Mutating a minibinder against a HAD-IA family hydrolase

The target was a HAD-IA family hydrolase from Eubacteriales, possibly a single domain of the full protein. Its binding site lay on helices bearing a mixture of aromatic, aliphatic and charged side chains.

Target sequence: MKKYHAVLFDLDGTLVDSQRGILFCFEKTFSHFGITLNENQLRRYLGPPLRESFAEHLPAEQVEEAVTLYRDWYDQYGIAMSSPFEGVREMLNTLKEHQIITAVATSKTRTVAQKVLDYFDLSRYFDVIQGASEDRTLDTKTAVMQAVLADDALKGCTAVMVGDREHDLTGAKNCGIDAVGCTYGYAQPGELEAGETVYLAKSPEDLTSWLLDFCFGKGEMER

Starting binder, 64 residues: PLSPEQREILREIARFYIRLFAGDDPEEIAEFMAEVDQVESFEEFLELLRRFEREQERRARERQ

Predicted structure:
Amino acid sequence: MKKYHAVLFDLDGTLVDSQRGILFCFEKTFSHFGITLNENQLRRYLGPPLRESFAEHLPAEQVEEAVTLYRDWYDQYGIAMSSPFEGVREMLNTLKEHQIITAVATSKTRTVAQKVLDYFDLSRYFDVIQGASEDRTLDTKTAVMQAVLADDALKGCTAVMVGDREHDLTGAKNCGIDAVGCTYGYAQPGELEAGETVYLAKSPEDLTSWLLDFCFGKGEMER
Amino acid sequence: PLSPEQREILREIARFYIRLFAGDDPEEIAEFMAEVDQVESFEEFLELLRRFEREQERRARERQ
Repeated sequence: MKKYHAVLFDLDGTLVDSQRGILFCFEKTFSHFGITLNENQLRRYLGPPLRESFAEHLPAEQVEEAVTLYRDWYDQYGIAMSSPFEGVREMLNTLKEHQIITAVATSKTRTVAQKVLDYFDLSRYFDVIQGASEDRTLDTKTAVMQAVLADDALKGCTAVMVGDREHDLTGAKNCGIDAVGCTYGYAQPGELEAGETVYLAKSPEDLTSWLLDFCFGKGEMER
Repeated sequence: PLSPEQREILREIARFYIRLFAGDDPEEIAEFMAEVDQVESFEEFLELLRRFEREQERRARERQ
């Protein structure tokens, strides 16, 4: 049954395999502050906002310094270490051919998200690209998603959120929209199954098939 | 082309990545660490990491 006119995507762990760069940048930044985390601890930070992640280990007065250091490392090395997940470019091209409205809603700053998408020549697939703001007025996944949903491009659209972590599912719930979980991303075992989803996609190919079954494009059959 | 400083930073990143994901197998770590020292370009860096990832996937399947 076709239900959705627009799709919101998280970036890291959903569209782009950014694990190498993110883990490196967290390790380098925590090490600057004398903190060593193991793989399981570092992997928890693939997706959540940087300030929340650093606040778990650093006093409040050091969090902004950590964010600055992290972003400097990421800008120099992190983006280039990333790649789109296999099948994502084909998925986005297919959605565009069907005139399905698409957007990015990421915990990354919009500026960094734009750089990542431009680097991989993916920006052209999206009607809206939104992320955290530099001035911190958009500082949560919920706030970022609300900004996407308020954009003129999504007016009158029923939307679905696609993400790979629990904060994507929580953001969707807070915004009153359905969520699809991507098990091929960075979730811990059982993480997505414990949340509220309408589907769990095992790969970008599986996700594409589901989106084509449930999403309407401009000019497709209406009921 | 990479500067000597850039090459060493990419090698540091590769060493971190290998140590993080290879577990505690000293022979596996040593094999890939020797290859890290041969990295001269960004393309070689990415190919080393991709090959390492494929090897980790292969070894995981064989342990099942």

All structures and binding effects were computed rather than measured. At the start, the binder's first helix laid I9, I13 and F16 across a patch formed by target L23, F24, E27, Y77 and M81, while its third helix reached target R20, A80 and M81. Each mutant was made from the best binder so far, called the baseline.

The first mutant modeled was M to Y at position 33, and it appeared to leave binding about the same. Neither side chain made steady contact with the target from this spot in the second helix, and the mutation was not kept.

A mutant with F to Y at position 16, F to W at position 45 and L to D at position 49 was compared with the baseline, and its predicted binding was worse. Binder F16 had rested against target L23, F24 and E27, binder F45 against target M81, and binder L49 against target R20. The mutant could not be placed reliably, and no single mutation could be blamed.

With I to V at position 18, M to Y at position 33 and V to T at position 39, the binder ranked far above the baseline in predicted binding.All three mutations were carried forward. They lay in the first helix, the second helix and a loop, respectively, without steady target contact, yet the binder shifted on the site. Binder E12 now met target F24, and binder R19 formed a salt bridge with target E27. Binder F21 exchanged target L23 and E39 for R20, while binder F45 left target M81. The benefit was presumably indirect and could not be assigned to one mutation.

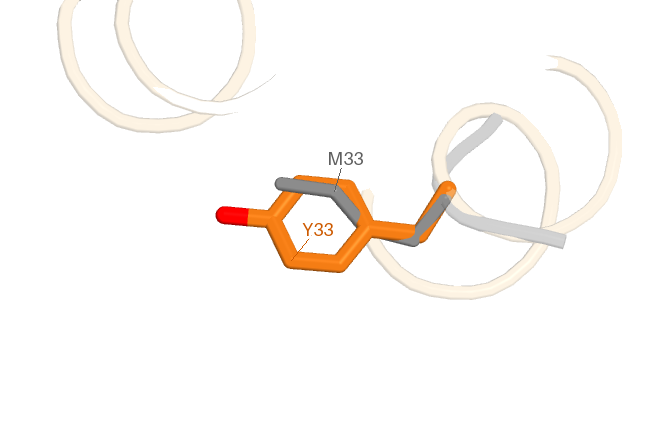
M to Y at position 33 in the first mutant, with the old side chain gray, the new one orange and no target residue (blue elsewhere) near enough to draw. In every panel, a dashed line is a polar contact in that particular model; the text goes by what most predictions agree on, which may be fewer bonds.



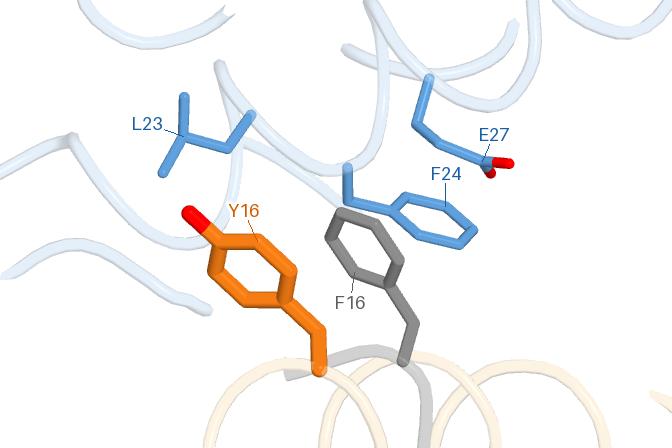
F to Y at position 16 in the second mutant, laid onto the earlier pose beside target L23, F24 and E27.



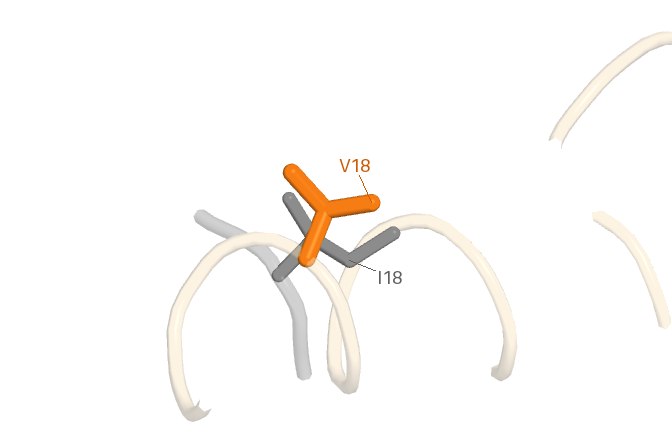
I to V at position 18, with no target residue near enough to draw.

Following F to Y at position 16 alone, predicted affinity fell below the new baseline. The phenylalanine had touched target R20, L23, F24 and E27. Tyrosine hydrogen-bonded to the backbone of target R20 and reached M81, but left L23 and E27. Accommodating the hydroxyl may have pulled the ring from a better seat.

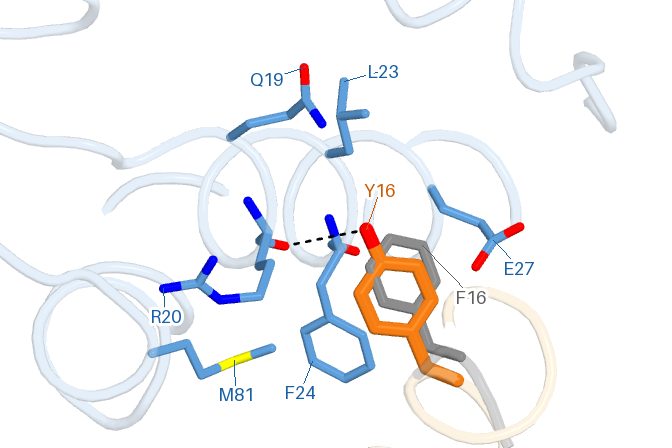
F to Y at position 16, among target R20, L23, F24, E27 and M81.

Mutating F to W at position 16 was predicted to make the binder less potent. Tryptophan kept target L23, F24 and E27, reached L42 and hydrogen-bonded to E27, but lost R20. As with tyrosine, new contacts apparently did not make up for the fit of the smaller ring.

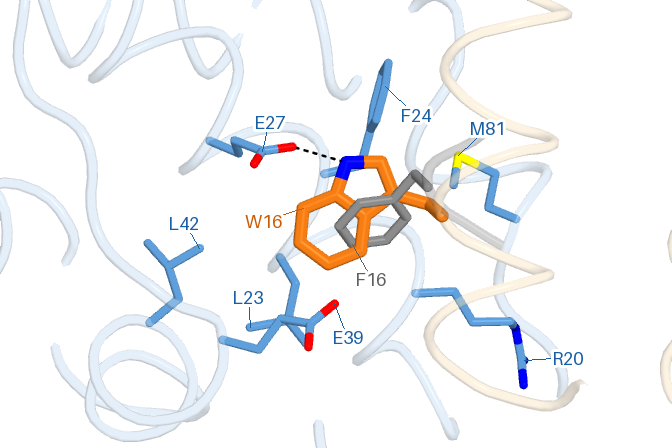
F to W at position 16, among target R20, L23, F24, E27 and L42.

Changing I to W at position 13 yielded a binder expected to grip far less firmly. Isoleucine had nestled against target F24, Y77 and M81, whereas tryptophan traded Y77 for R20. Both side chains are hydrophobic, so size and shape probably mattered.

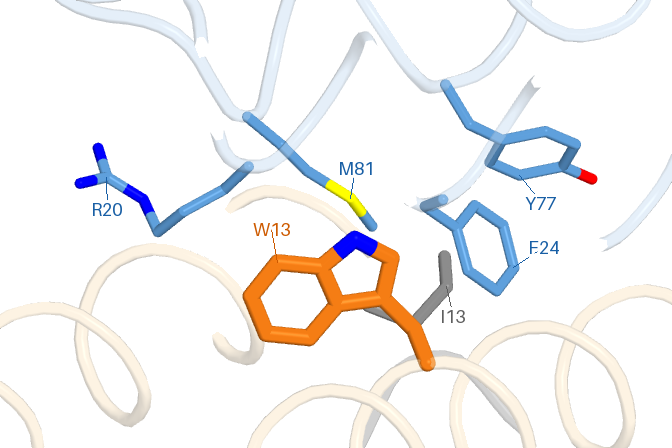
I to W at position 13, with target R20, F24, Y77 and M81.

When A to Q at position 60 was modeled, binding appeared essentially unaffected. Neither residue engaged the target steadily from the end of the third helix, and alanine was retained.

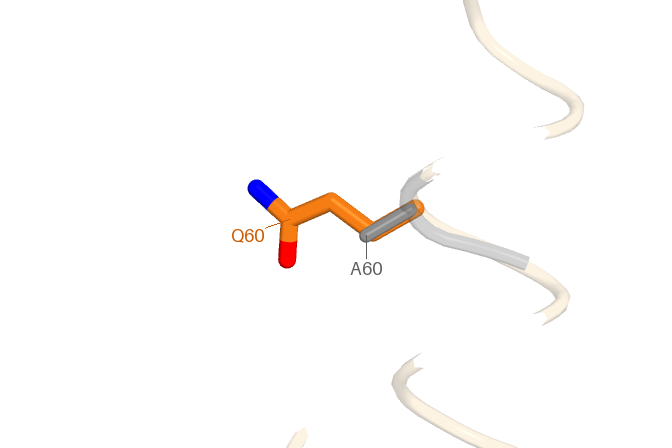
A to Q at position 60, with no target residue near enough to draw.

The mutant with E to W at position 53 was judged worse in computed binding. From the third helix, glutamate had both lain against target R20 and formed a salt bridge with it. Tryptophan preserved only the packing, suggesting that the charge was useful. Binder E12 also lost target F24.

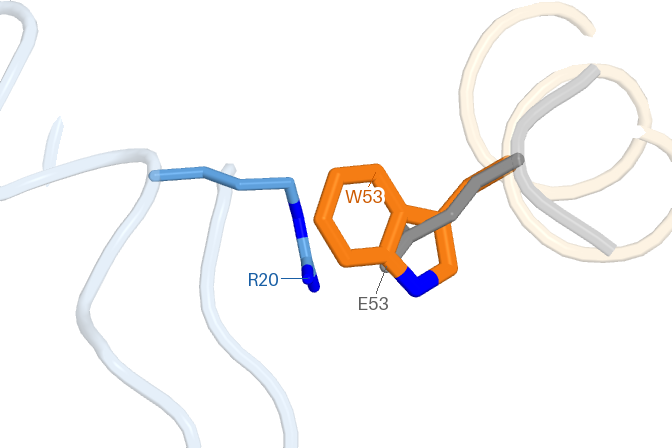
E to W at position 53, beside target R20.

With Y to R at position 17, the binder fell far below the baseline in predicted binding. The first-helix tyrosine had leaned on target R20. Arginine would bring like charges together there, a plausible cause, although no dependable pose was found to confirm it.

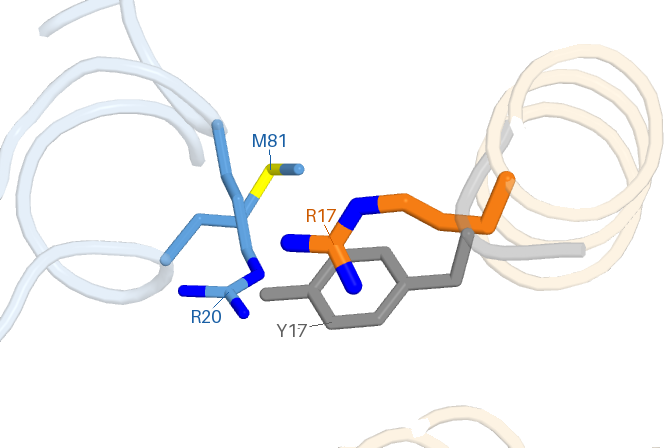
Y to R at position 17, with target R20 and M81.

Predicted affinity dropped sharply following I to S at position 13. Serine touched target F24 but no longer Y77 or M81. It was probably too small and polar to cover the patch, and contacts gained by nearby binder residues did not compensate.

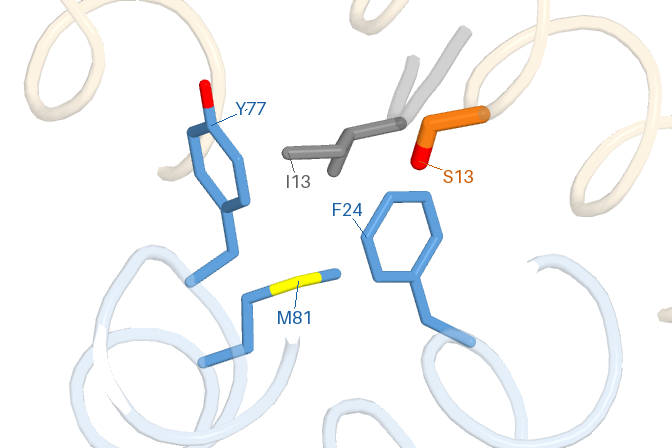
I to S at position 13, with target F24, Y77 and M81.

Together, I to Q at position 13, F to W at position 42 and R to K at position 50 were predicted to render the binder far less potent. In a shifted pose, binder Q13 hydrogen-bonded to the backbone of target R20 but lost Y77 and M81. On the third helix, binder W42 exchanged target A80 for M81, and binder K50 hydrogen-bonded to target S83 while approaching the like-charged R20. Their separate effects were unresolved.

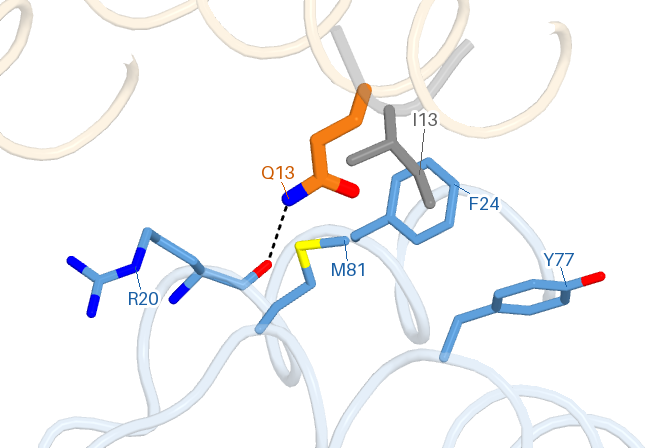
I to Q at position 13, with target R20, F24, Y77 and M81.

Combining Q to F at position 6, E to Q at position 12 and R to Y at position 19 gave a weaker modeled grip. Binder F6 settled against target Y77, but binder Q12 left target F24 and replaced a salt bridge to K28 with a hydrogen bond. Binder Y19 met target E39 instead of pairing with E27. The lost charge pairs along the first helix may have outweighed the gains.

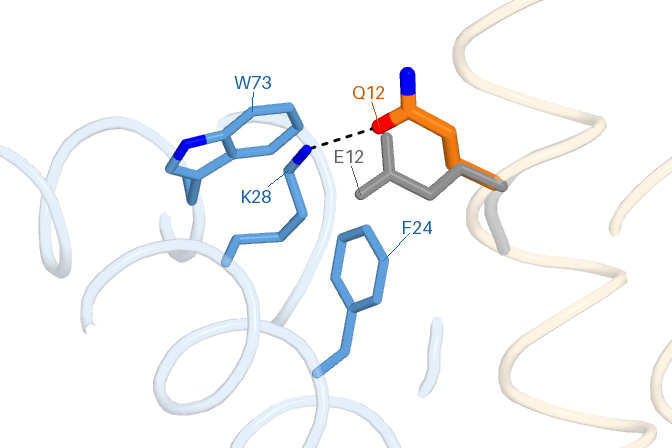
E to Q at position 12, with target F24, K28 and W73.

Modeled next were I to K at position 13, Y to F at position 17 and L to F at position 20, which appeared to impair binding severely. The binder shifted, its K13 missed target M81, and its F17 only grazed target R20, although its F20 settled on target E39. A charge on the hydrophobic patch was one likely cost.

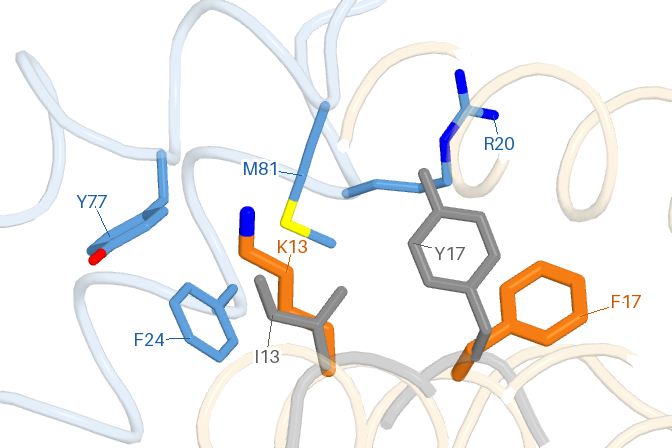
I to K at position 13 and Y to F at position 17, with target R20, F24, Y77 and M81.

The mutant with I to E at position 13 was judged far worse in predicted binding. No trustworthy pose emerged, but burying a carboxylate against target F24, Y77 and M81 would probably strip away its water without supplying a countercharge.

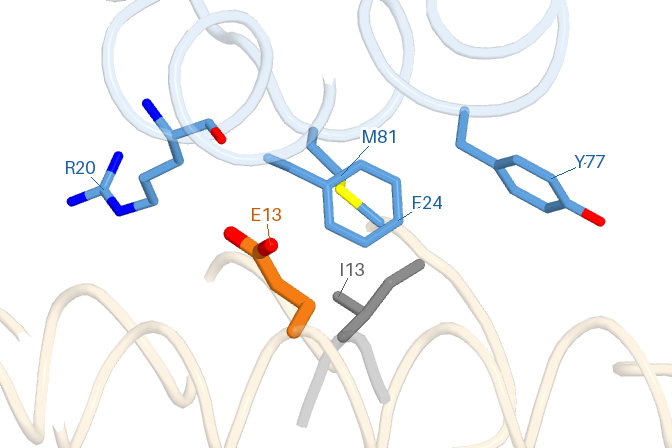
I to E at position 13, with target R20, F24, Y77 and M81.

With E to L at position 12, I to R at position 13 and Y to F at position 17, predicted binding ranked far below the baseline. The pose was uncertain. Leucine could not preserve the salt bridge to target K28, and arginine again put a charge in place of isoleucine, so either could have contributed.

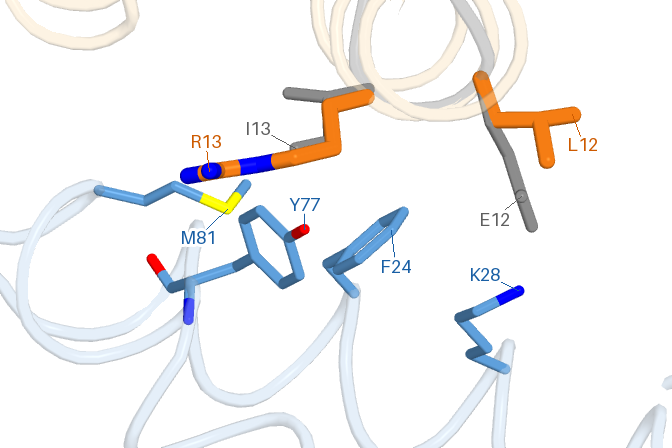
I to R at position 13 and E to L at position 12, laid onto the earlier pose beside target F24, K28, Y77 and M81.

Following G to A at position 23, predicted affinity increased, and this mutant became the baseline. The loop position had no steady target contact before or after, but binder L20 now rested on target R20. Alanine may have helped by restricting the flexible loop, though the contacts did not establish this.

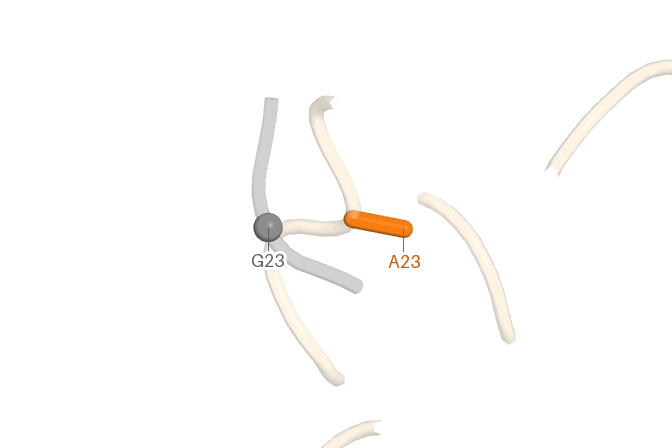
G to A at position 23, with no target residue near enough to draw.

Mutating F to D at position 42 was expected to leave the binder less potent. The ring had covered target Y77 and A80, whereas aspartate made no lasting contact. The third helix had apparently lost a useful hydrophobic support.

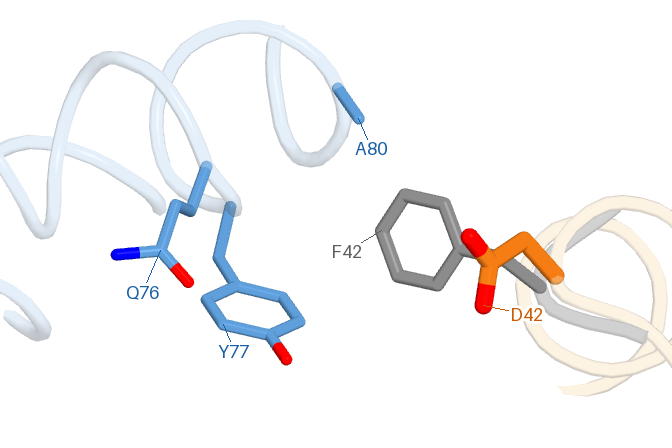
F to D at position 42, with target Q76, Y77 and A80.

Changing I to W at position 9 produced a binder predicted to hold the target far less firmly. Isoleucine had lain against target W73 and Y77, and tryptophan kept these while adding F24 and K28. The contacts did not explain the loss, although crowding was possible.

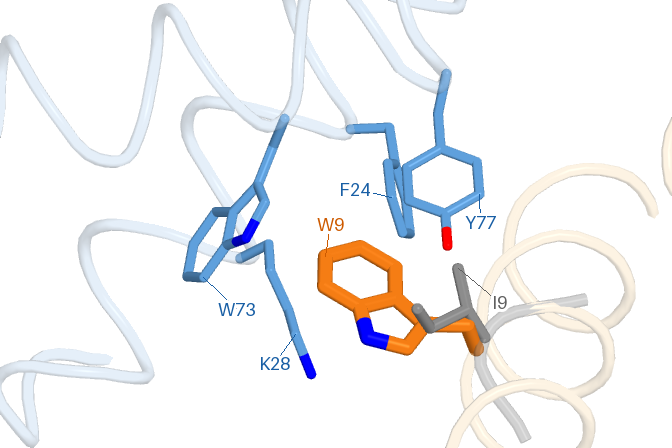
I to W at position 9, with target F24, K28, W73 and Y77.

The best design therefore carried V18, A23, Y33 and T39, none of which steadily touched the target. Its interface was confidently modeled, and its predicted binding was far better than at the start.

Final binder: PLSPEQREILREIARFYVRLFAADDPEEIAEFYAEVDQTESFEEFLELLRRFEREQERRARERQ

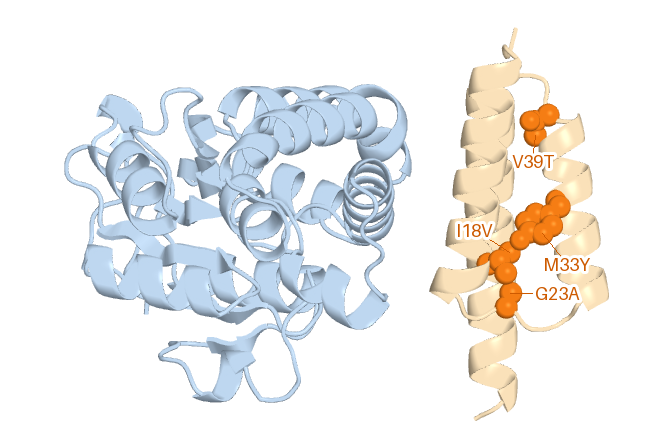
The final complex, with the target pale blue, the binder pale orange and side chains changed from the start as orange spheres.

The predictions favored a first helix with compact hydrophobic side chains: binder I9 against target W73 and Y77, and binder I13 against target F24, Y77 and M81. They preferred phenylalanine to tyrosine or tryptophan at position 16, with binder Y17 on target R20 and binder F42 on target Y77 and A80. Around this core they favored complementary charge, pairing binder E53 with target R20 and, less certainly, binder E12 and R19 with target K28 and E27, respectively. They disfavored extra bulk at positions 9, 13 and 16, polar or charged residues at 13, arginine at 17 and aspartate at 42. The predicted gains came from mutations outside the interface that left these side chains intact.